Fitting a nanobody to a helical surface of formate dehydrogenase

A surface that mixes oily and polar groups poses a double problem: a binder must cover the hydrocarbon without stranding hydrogen-bonding groups or charges. This site, on a formate dehydrogenase sequence from Gammaproteobacteria, sets isoleucines and a phenylalanine among amides, lysines and a histidine, on helices and a short loop.

Target sequence: MSENELSHLIKMANQIASNIGIGSTEEDCVKKVVTHITAFWALPMRQKICANMEEFAEDLNPIATKALLEIQANLKAA

Starting nanobody: QVQLQESGGGLVQAGGSLRLSCAASGSTFTILSMGWYRQAPGKEREQVAGIYSGGGIMYADSVKGRFTISRDNDTVYLQMNSLKPEDTAVYYCAALVELLDRGGLIAAYWGQGTQVTVSS

Backbone model:
């Protein structure tokens, strides 16, 4: 259950990162990904993907990685 | 300010079809993403399908091959075929936009939801 759910979250994060900011700078794409996931993913989903980042780091593209690191930092600061 | 108006929900027998629509209106904006989410009683809200400004499309595994998302200007559609009782939920339209009259502010909006009920 959690392994399939995590795999789906990774796939979703990569798809968002690859498609939300075509034509934007990397910085702007990261901002758009952060805003999308923060707005539309439930807190447990955000917590789950951020808690498991080290285990699947190789499966995330660079923009998704940067966005999730920011989301992770925001969750810890709360 | 942006408003999302869903339509097309209702009651349908298993194996049937429904088409959901969601129209975005309001301020001058560029759509960054639009999508459909659903929430069944006692379950967490989940993404059903998404369409992004770059043309990418995403489906949940549980609906792949049965549902089709499409976009025409500021309206997004979800064609739902081969419906199952497990598809029963409130379906929400969601959009991430860039507000052109607000310096490119990125804002998220949700519709009020439309009930889809699939009877056996």
């Amino acid at each position: 259950m959690s392994e399939n759910e995590l795999s789906h979250l990774i796939k979703m994060a990569n798809q968002i990162a690859s498609n939300i900011g075509i034509g934007s700078t990397e910085e702007d794409c990261v901002k758009k990904v952060v805003t999308h996931i923060t707005a539309f993913w439930a807190l447990p989903m955000r917590q789950k993907i951020c808690a498991n980042m080290e285990e699947f780091a190789e499966d995330l593209n660079p923009i998704a990685t940067k966005a999730l690191l920011e989301i992770q930092a925001n969750l810890k600061a709360a | 300010q942006v408003q999302l108006q869903e339509s097309g929900g209702g009651l349908v027998q298993a194996g049937g079809s429904l088409r959901l629509s969601c129209a975005a209106s309001g301020s001058t904006f560029t759509i960054l993403s639009m999508g459909w989410y659903r929430q069944a009683p006692g379950k967490e809200r989940e993404q059903v399908a998404g369409i992004y400004s770059g043309g990418g499309i995403m489906y949940a595994d549980s609906v792949k091959g049965r549902f089709t998302i499409s976009r025409d200007n500021d309206t997004v559609y979800l064609q739902m075929n081969s419906l199952k009782p497990e598809d029963t939920a409130v379906y929400y339209c969601a959009a991430l936009v860039e507000l052109l009259d607000r310096g490119g502010l990125i804002a998220a909006y949700w519709g009020q939801g439309t009930q889809v009920t699939v009877s056996s």

All structures and binding effects described here are computed rather than measured. Numbering runs sequentially along each chain, without an antibody scheme. Mutations are always in the binder, and each design is built on and compared with the template, the best design so far.

The first design carries G54K in CDR2, where glycine makes a backbone hydrogen bond with target N19. The model says the mutation strengthens the interface. Lysine keeps that bond and lies against target N19, G21 and I22, while binder S53 also gains contacts. The lysine's hydrocarbon stem probably covers loop surface that glycine leaves bare. This design becomes the template.

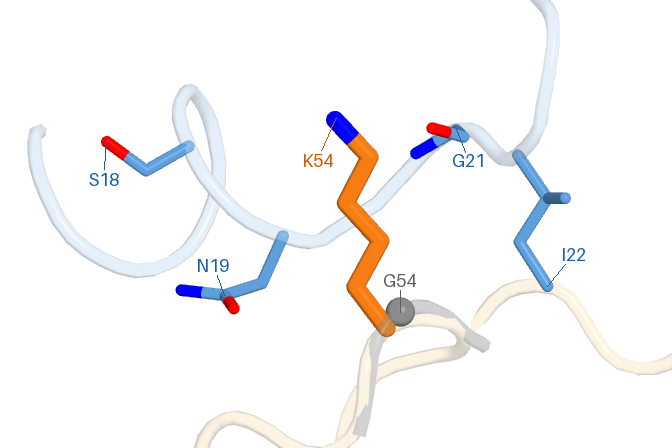
G54K beside target N19, G21 and I22, with the old side chain gray, the new one orange and target residues blue. Only one of the repeated predictions is pictured each time, with dashes for its possible hydrogen bonds; a bond that most other predictions lack is treated as absent in the text.

Next come L32T, Y59S, A95V and A108I. Binder L32 rests on target K32 and A108 on target F40, while Y59 and A95 only graze target H8 and F40, respectively. The variant should bind far less tightly than the template. No reliable pose emerges, so the cause cannot be traced to one mutation.

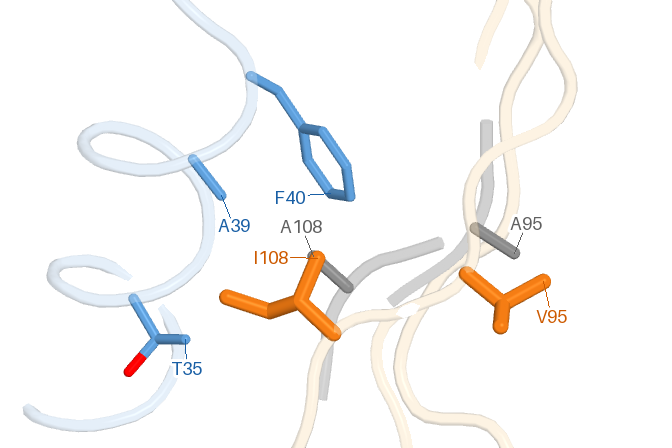
A108I and A95V near target T35, A39 and F40.

A108I is then tested alone, enlarging the CDR3 alanine that meets target F40. Predicted binding is diminished. Isoleucine reaches target A39 as well as F40, so more contact need not mean a better fit; it may be too bulky here.

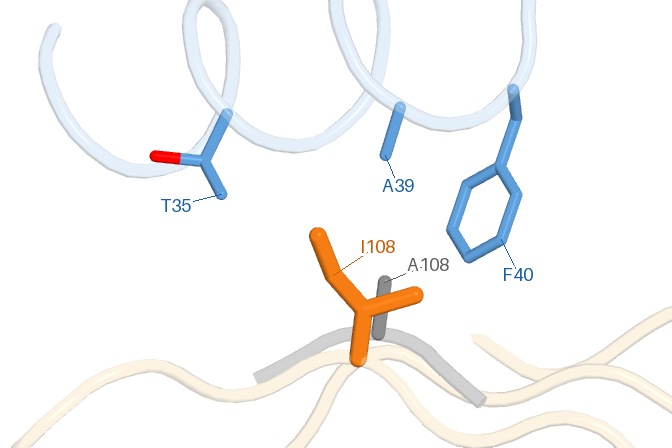
A108I near target T35, A39 and F40.

Another design combines Y52D, I57A, Y59F and Y109N. Binder Y52 lies on target I16 and N19, the I57 backbone bonds to target Q15, and the other two tyrosines are peripheral. This binder is predicted to engage far less tightly, and has no convincing pose. Replacing a ring with a charge beside target I16 is a plausible cause, though not an isolated one.

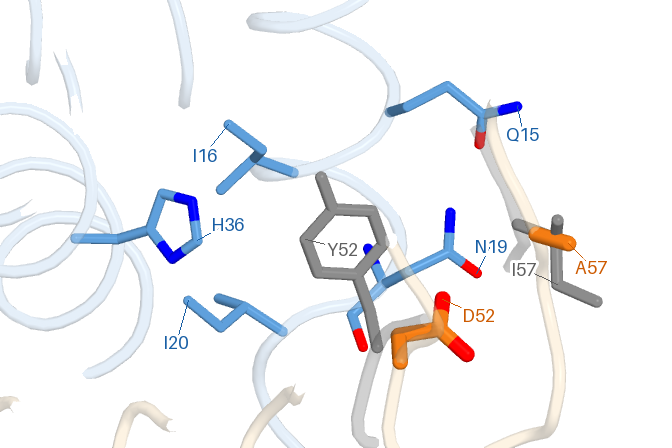
Y52D and I57A, laid onto the earlier pose, near target Q15, I16 and N19.

L96F and A108D alter two CDR3 residues that touch target F40, with the leucine also meeting target T35 and H36. The model says the pair greatly weakens the interface, and it cannot place the binder with confidence. Phenylalanine may crowd the helix, or aspartate may lose its water against the target's ring.

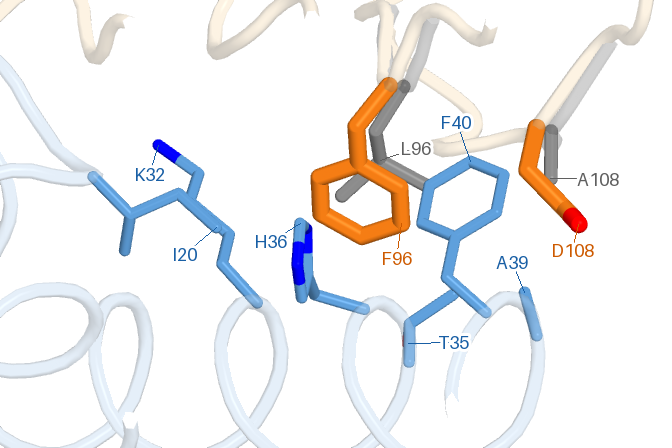
L96F and A108D, laid onto the earlier pose, near target T35, H36 and F40.

S53V replaces a serine that hydrogen-bonds to the backbone of target N19 and I20 and touches I22. The variant should bind more tightly than the template. Valine gives up the hydroxyl's bonds, keeps the backbone bond to N19, and fits against target I20, G21 and I22. A small nonpolar group seems to suit this isoleucine-rich loop, and the mutation is kept.

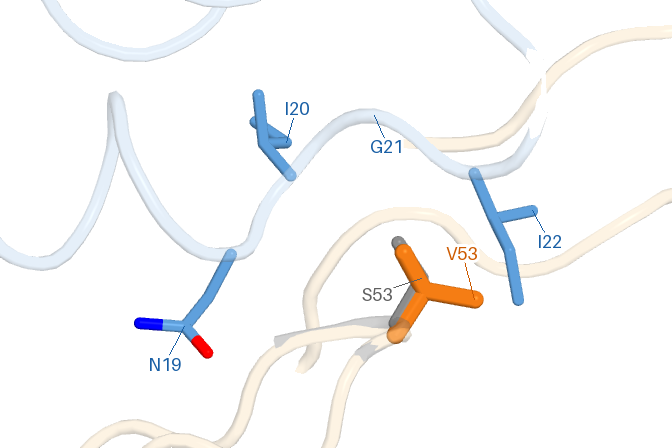
S53V against target N19, I20, G21 and I22.

G56Y and I106L follow. The glycine backbone bonds to target N19, and the isoleucine lies on target K32 and T35. Predicted binding is enhanced. Tyrosine covers target Q15 and N19, and leucine extends to target K31, although the backbone bonds from binder positions 56 and 57 disappear. Broader packing may outweigh that loss. Both mutations enter the template, with neither credited alone.

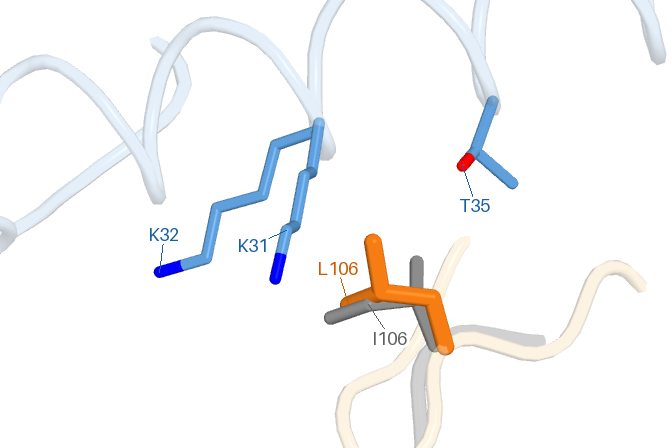
I106L beside target K31, K32 and T35.

The next design pairs Y52R with L106Y. Binder Y52 now contacts target I16, N19, I20 and H36, hydrogen-bonding to the histidine, while L106 spans target K31, K32 and T35. This binder is expected to engage far less tightly, and no dependable pose is found. Arginine may be a poor substitute in a partly oily recess, but the new tyrosine could also be responsible.

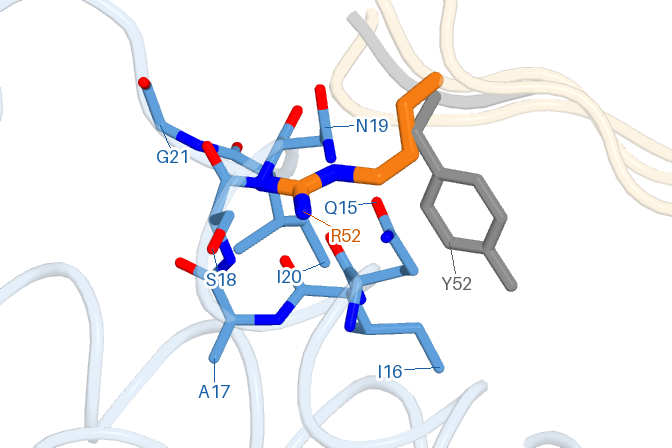
Y52R, laid onto the earlier pose, near target I16, N19 and I20.

V53S and K54G restore the original residues at two positions covering the target's I20–I22 loop. The model says the interface holds up about as well as before. The loop packing is lost, but serine bonds to the backbone of target N19, and binder Y56 gains a backbone bond to the same residue. Hydrogen bonding apparently can stand in for packing here. The template is unchanged.

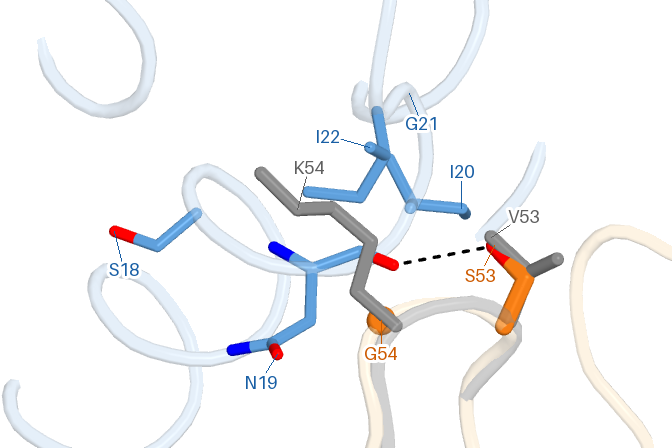
V53S and K54G beside target N19, I20, G21 and I22.

V53L and Y56G enlarge the valine on that loop and remove the ring lying over target Q15 and N19. The variant should bind less tightly than the template. Leucine touches the same loop residues and glycine regains its bond to N19, but binder Y52 loses target I20 and H36. One tyrosine may help position the other, although the leucine's effect is not separated.

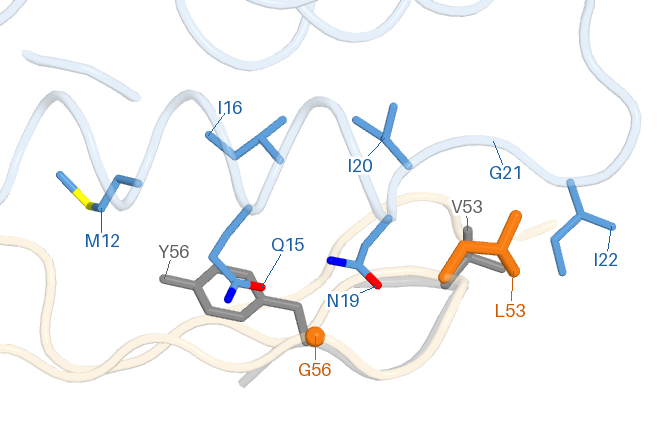
V53L and Y56G near target Q15, N19, I20 and I22.

I57T changes a CDR2 residue that no longer has a steady target contact. Predicted binding is essentially preserved. Threonine makes no lasting contact either, which probably explains the tolerance, and binder K54 slips off target G21. The template keeps isoleucine.

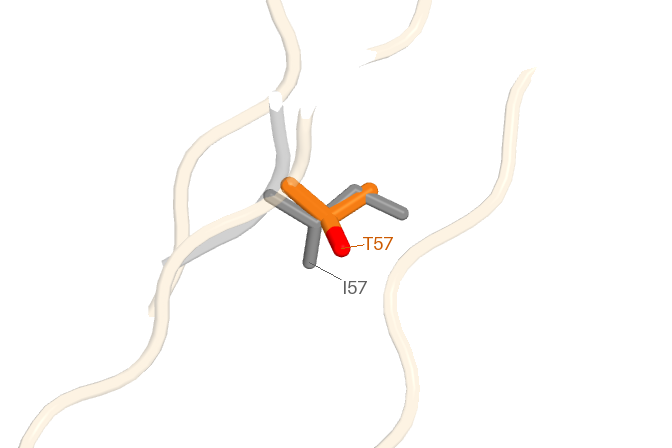
I57T, with no target residue close enough to be drawn.

V53T puts a hydroxyl in place of one methyl on the valine touching target I20, G21 and I22. This binder is predicted to engage far less tightly. Threonine bonds to the backbone of N19 and I20 but packs only against I22, and binder K54 loses target G21. Serine makes similar bonds and is tolerated alongside G54, so these contacts do not explain so large a drop.

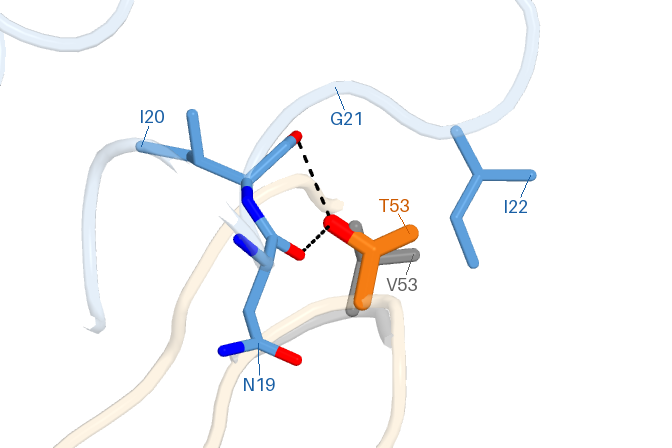
V53T beside target N19, I20, G21 and I22.

Y52V, K54D, Y56F and Y109F arrive together. Binder Y52 reaches from target I16 to H36, K54 covers the loop, Y56 covers target Q15 and N19, and Y109 skims target F40. The model says the set greatly weakens the interface. Both phenylalanines keep their predecessors' contacts, but valine loses I16 and H36, aspartate hardly reaches the loop, and binder V53 loses target G21 and I22. The shorter side chains at 52 and 54 are the likelier causes.

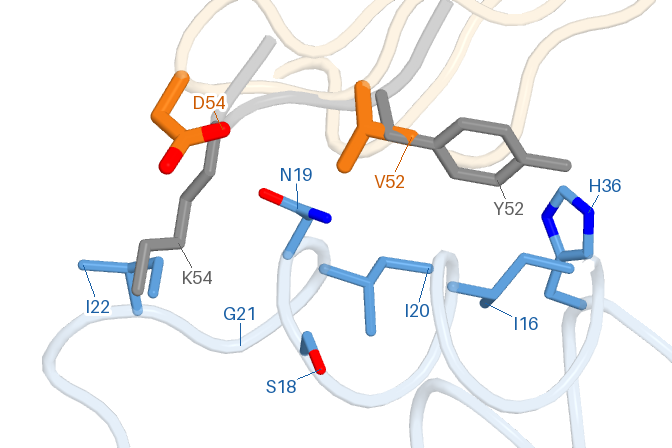
Y52V and K54D near target I16, N19, I22 and H36.

L32F enlarges the CDR1 leucine resting on target K32. The variant should bind far less tightly than the template. It yields no trustworthy pose, suggesting that a rigid ring does not fit here.

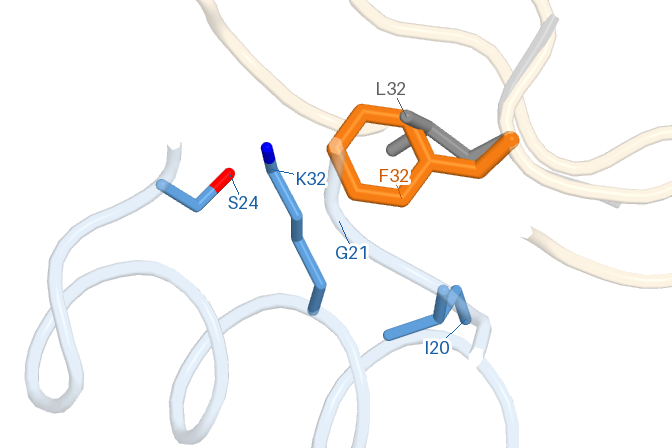
L32F, laid onto the earlier pose, near target I20, G21 and K32.

K54G and Y56G remove two side chains that flank target N19 and also reach Q15, G21 and I22. Predicted binding is diminished. Both glycines make backbone bonds to N19, but the packing is gone, and binder Y52 again loses target I20 and H36. That loss accompanies both designs containing Y56G, supporting the idea that Y56 steadies Y52.

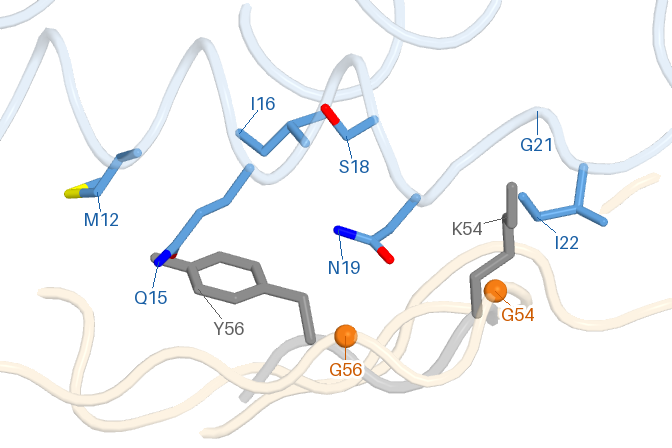
K54G and Y56G near target Q15, N19, G21 and I22.

Another design carries L32D, K54S, L96I and E98W. Binder L32 touches target K32, with which binder E98 forms a salt bridge; K54 covers the loop, and L96 meets target T35, H36 and F40. This binder is expected to engage far less tightly, and its pose is unresolved. Removing the salt bridge or reshaping residue 96 could be costly, but the mutations cannot be judged separately.

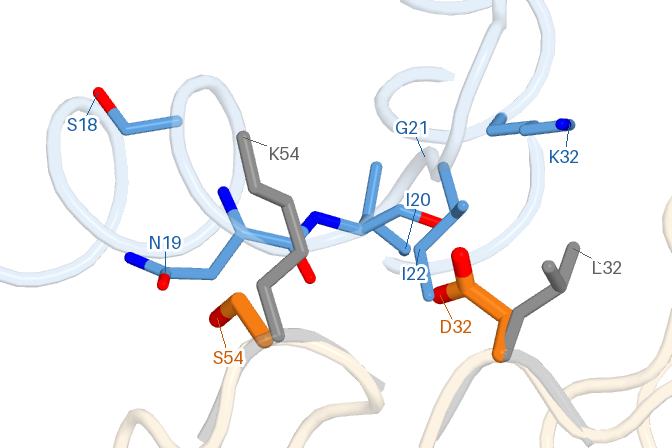
K54S and L32D, laid onto the earlier pose, near target N19, I22 and K32.

L32D appears again, now with T30R, M58N and A108V. Binder L32 lies on target K32 and A108 on target F40, while M58 brushes target M12 and T30 has no steady partner. The model says the combination strengthens the interface. Aspartate touches target I20 and joins binder E98 in pairing with target K32. Valine covers target A39 and F40, and binder L96 shifts from F40 toward I20 and K32. Arginine and asparagine only graze the target. The added salt bridge is an attractive explanation, and valine may fit where the larger isoleucine does not, but neither is isolated. All four are carried forward.

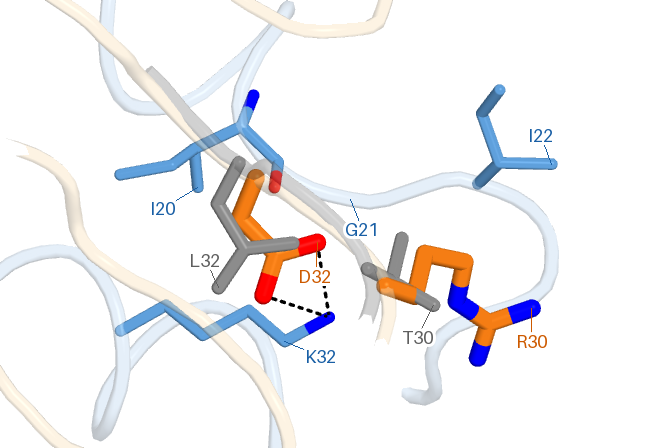
L32D and T30R near target I20, I22 and K32.

Y52E replaces the tyrosine that contacts target I16 and N19 and hydrogen-bonds to H36. The variant should bind far less tightly than the template. Glutamate retains only N19, and binder residues 32, 53 and 54 each lose a target contact. The ring probably both fills this recess and supports its neighbours.

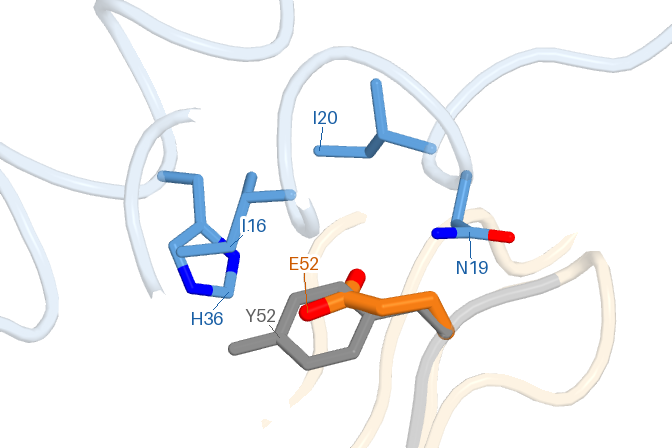
Y52E near target I16, N19, I20 and H36.

The best design overall therefore carries T30R, L32D, S53V, G54K, G56Y, M58N, I106L and A108V. It has a confidently modelled interface and is predicted to bind far better than the starting nanobody.

Final sequence: QVQLQESGGGLVQAGGSLRLSCAASGSTFRIDSMGWYRQAPGKEREQVAGIYVKGYINYADSVKGRFTISRDNDTVYLQMNSLKPEDTAVYYCAALVELLDRGGLLAVYWGQGTQVTVSS

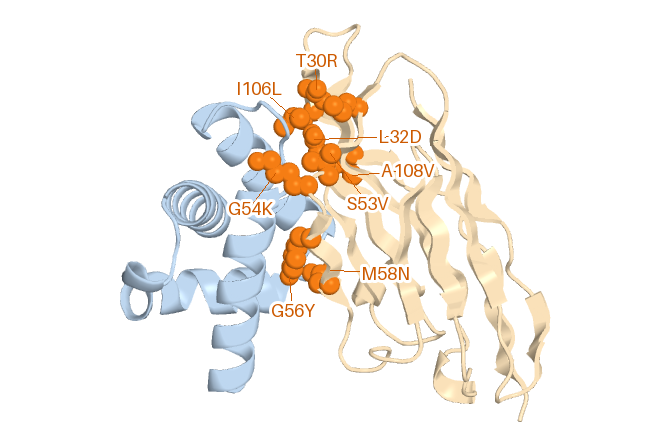
The final complex, with the target pale blue, the binder pale orange and side chains that differ from the start shown as orange spheres.

For this target, the predictions favor a binder tyrosine at 52, reaching target I16, N19 and H36, and a second at 56, over target Q15 and N19. At the target loop they favor binder V53 and K54, with backbone bonds to N19, although serine and glycine together do about as well once Y56 and L106 are present. The best design meets target K32 with acidic residues at binder 32 and 98 and leucines at 96 and 106. It bonds binder S33 to target H36 and surrounds target F40 with binder Y37, A94, V108 and W110. The predictions argue against replacing Y52, removing the ring at 56, or placing threonine at 53, phenylalanine at 32 or isoleucine at 108.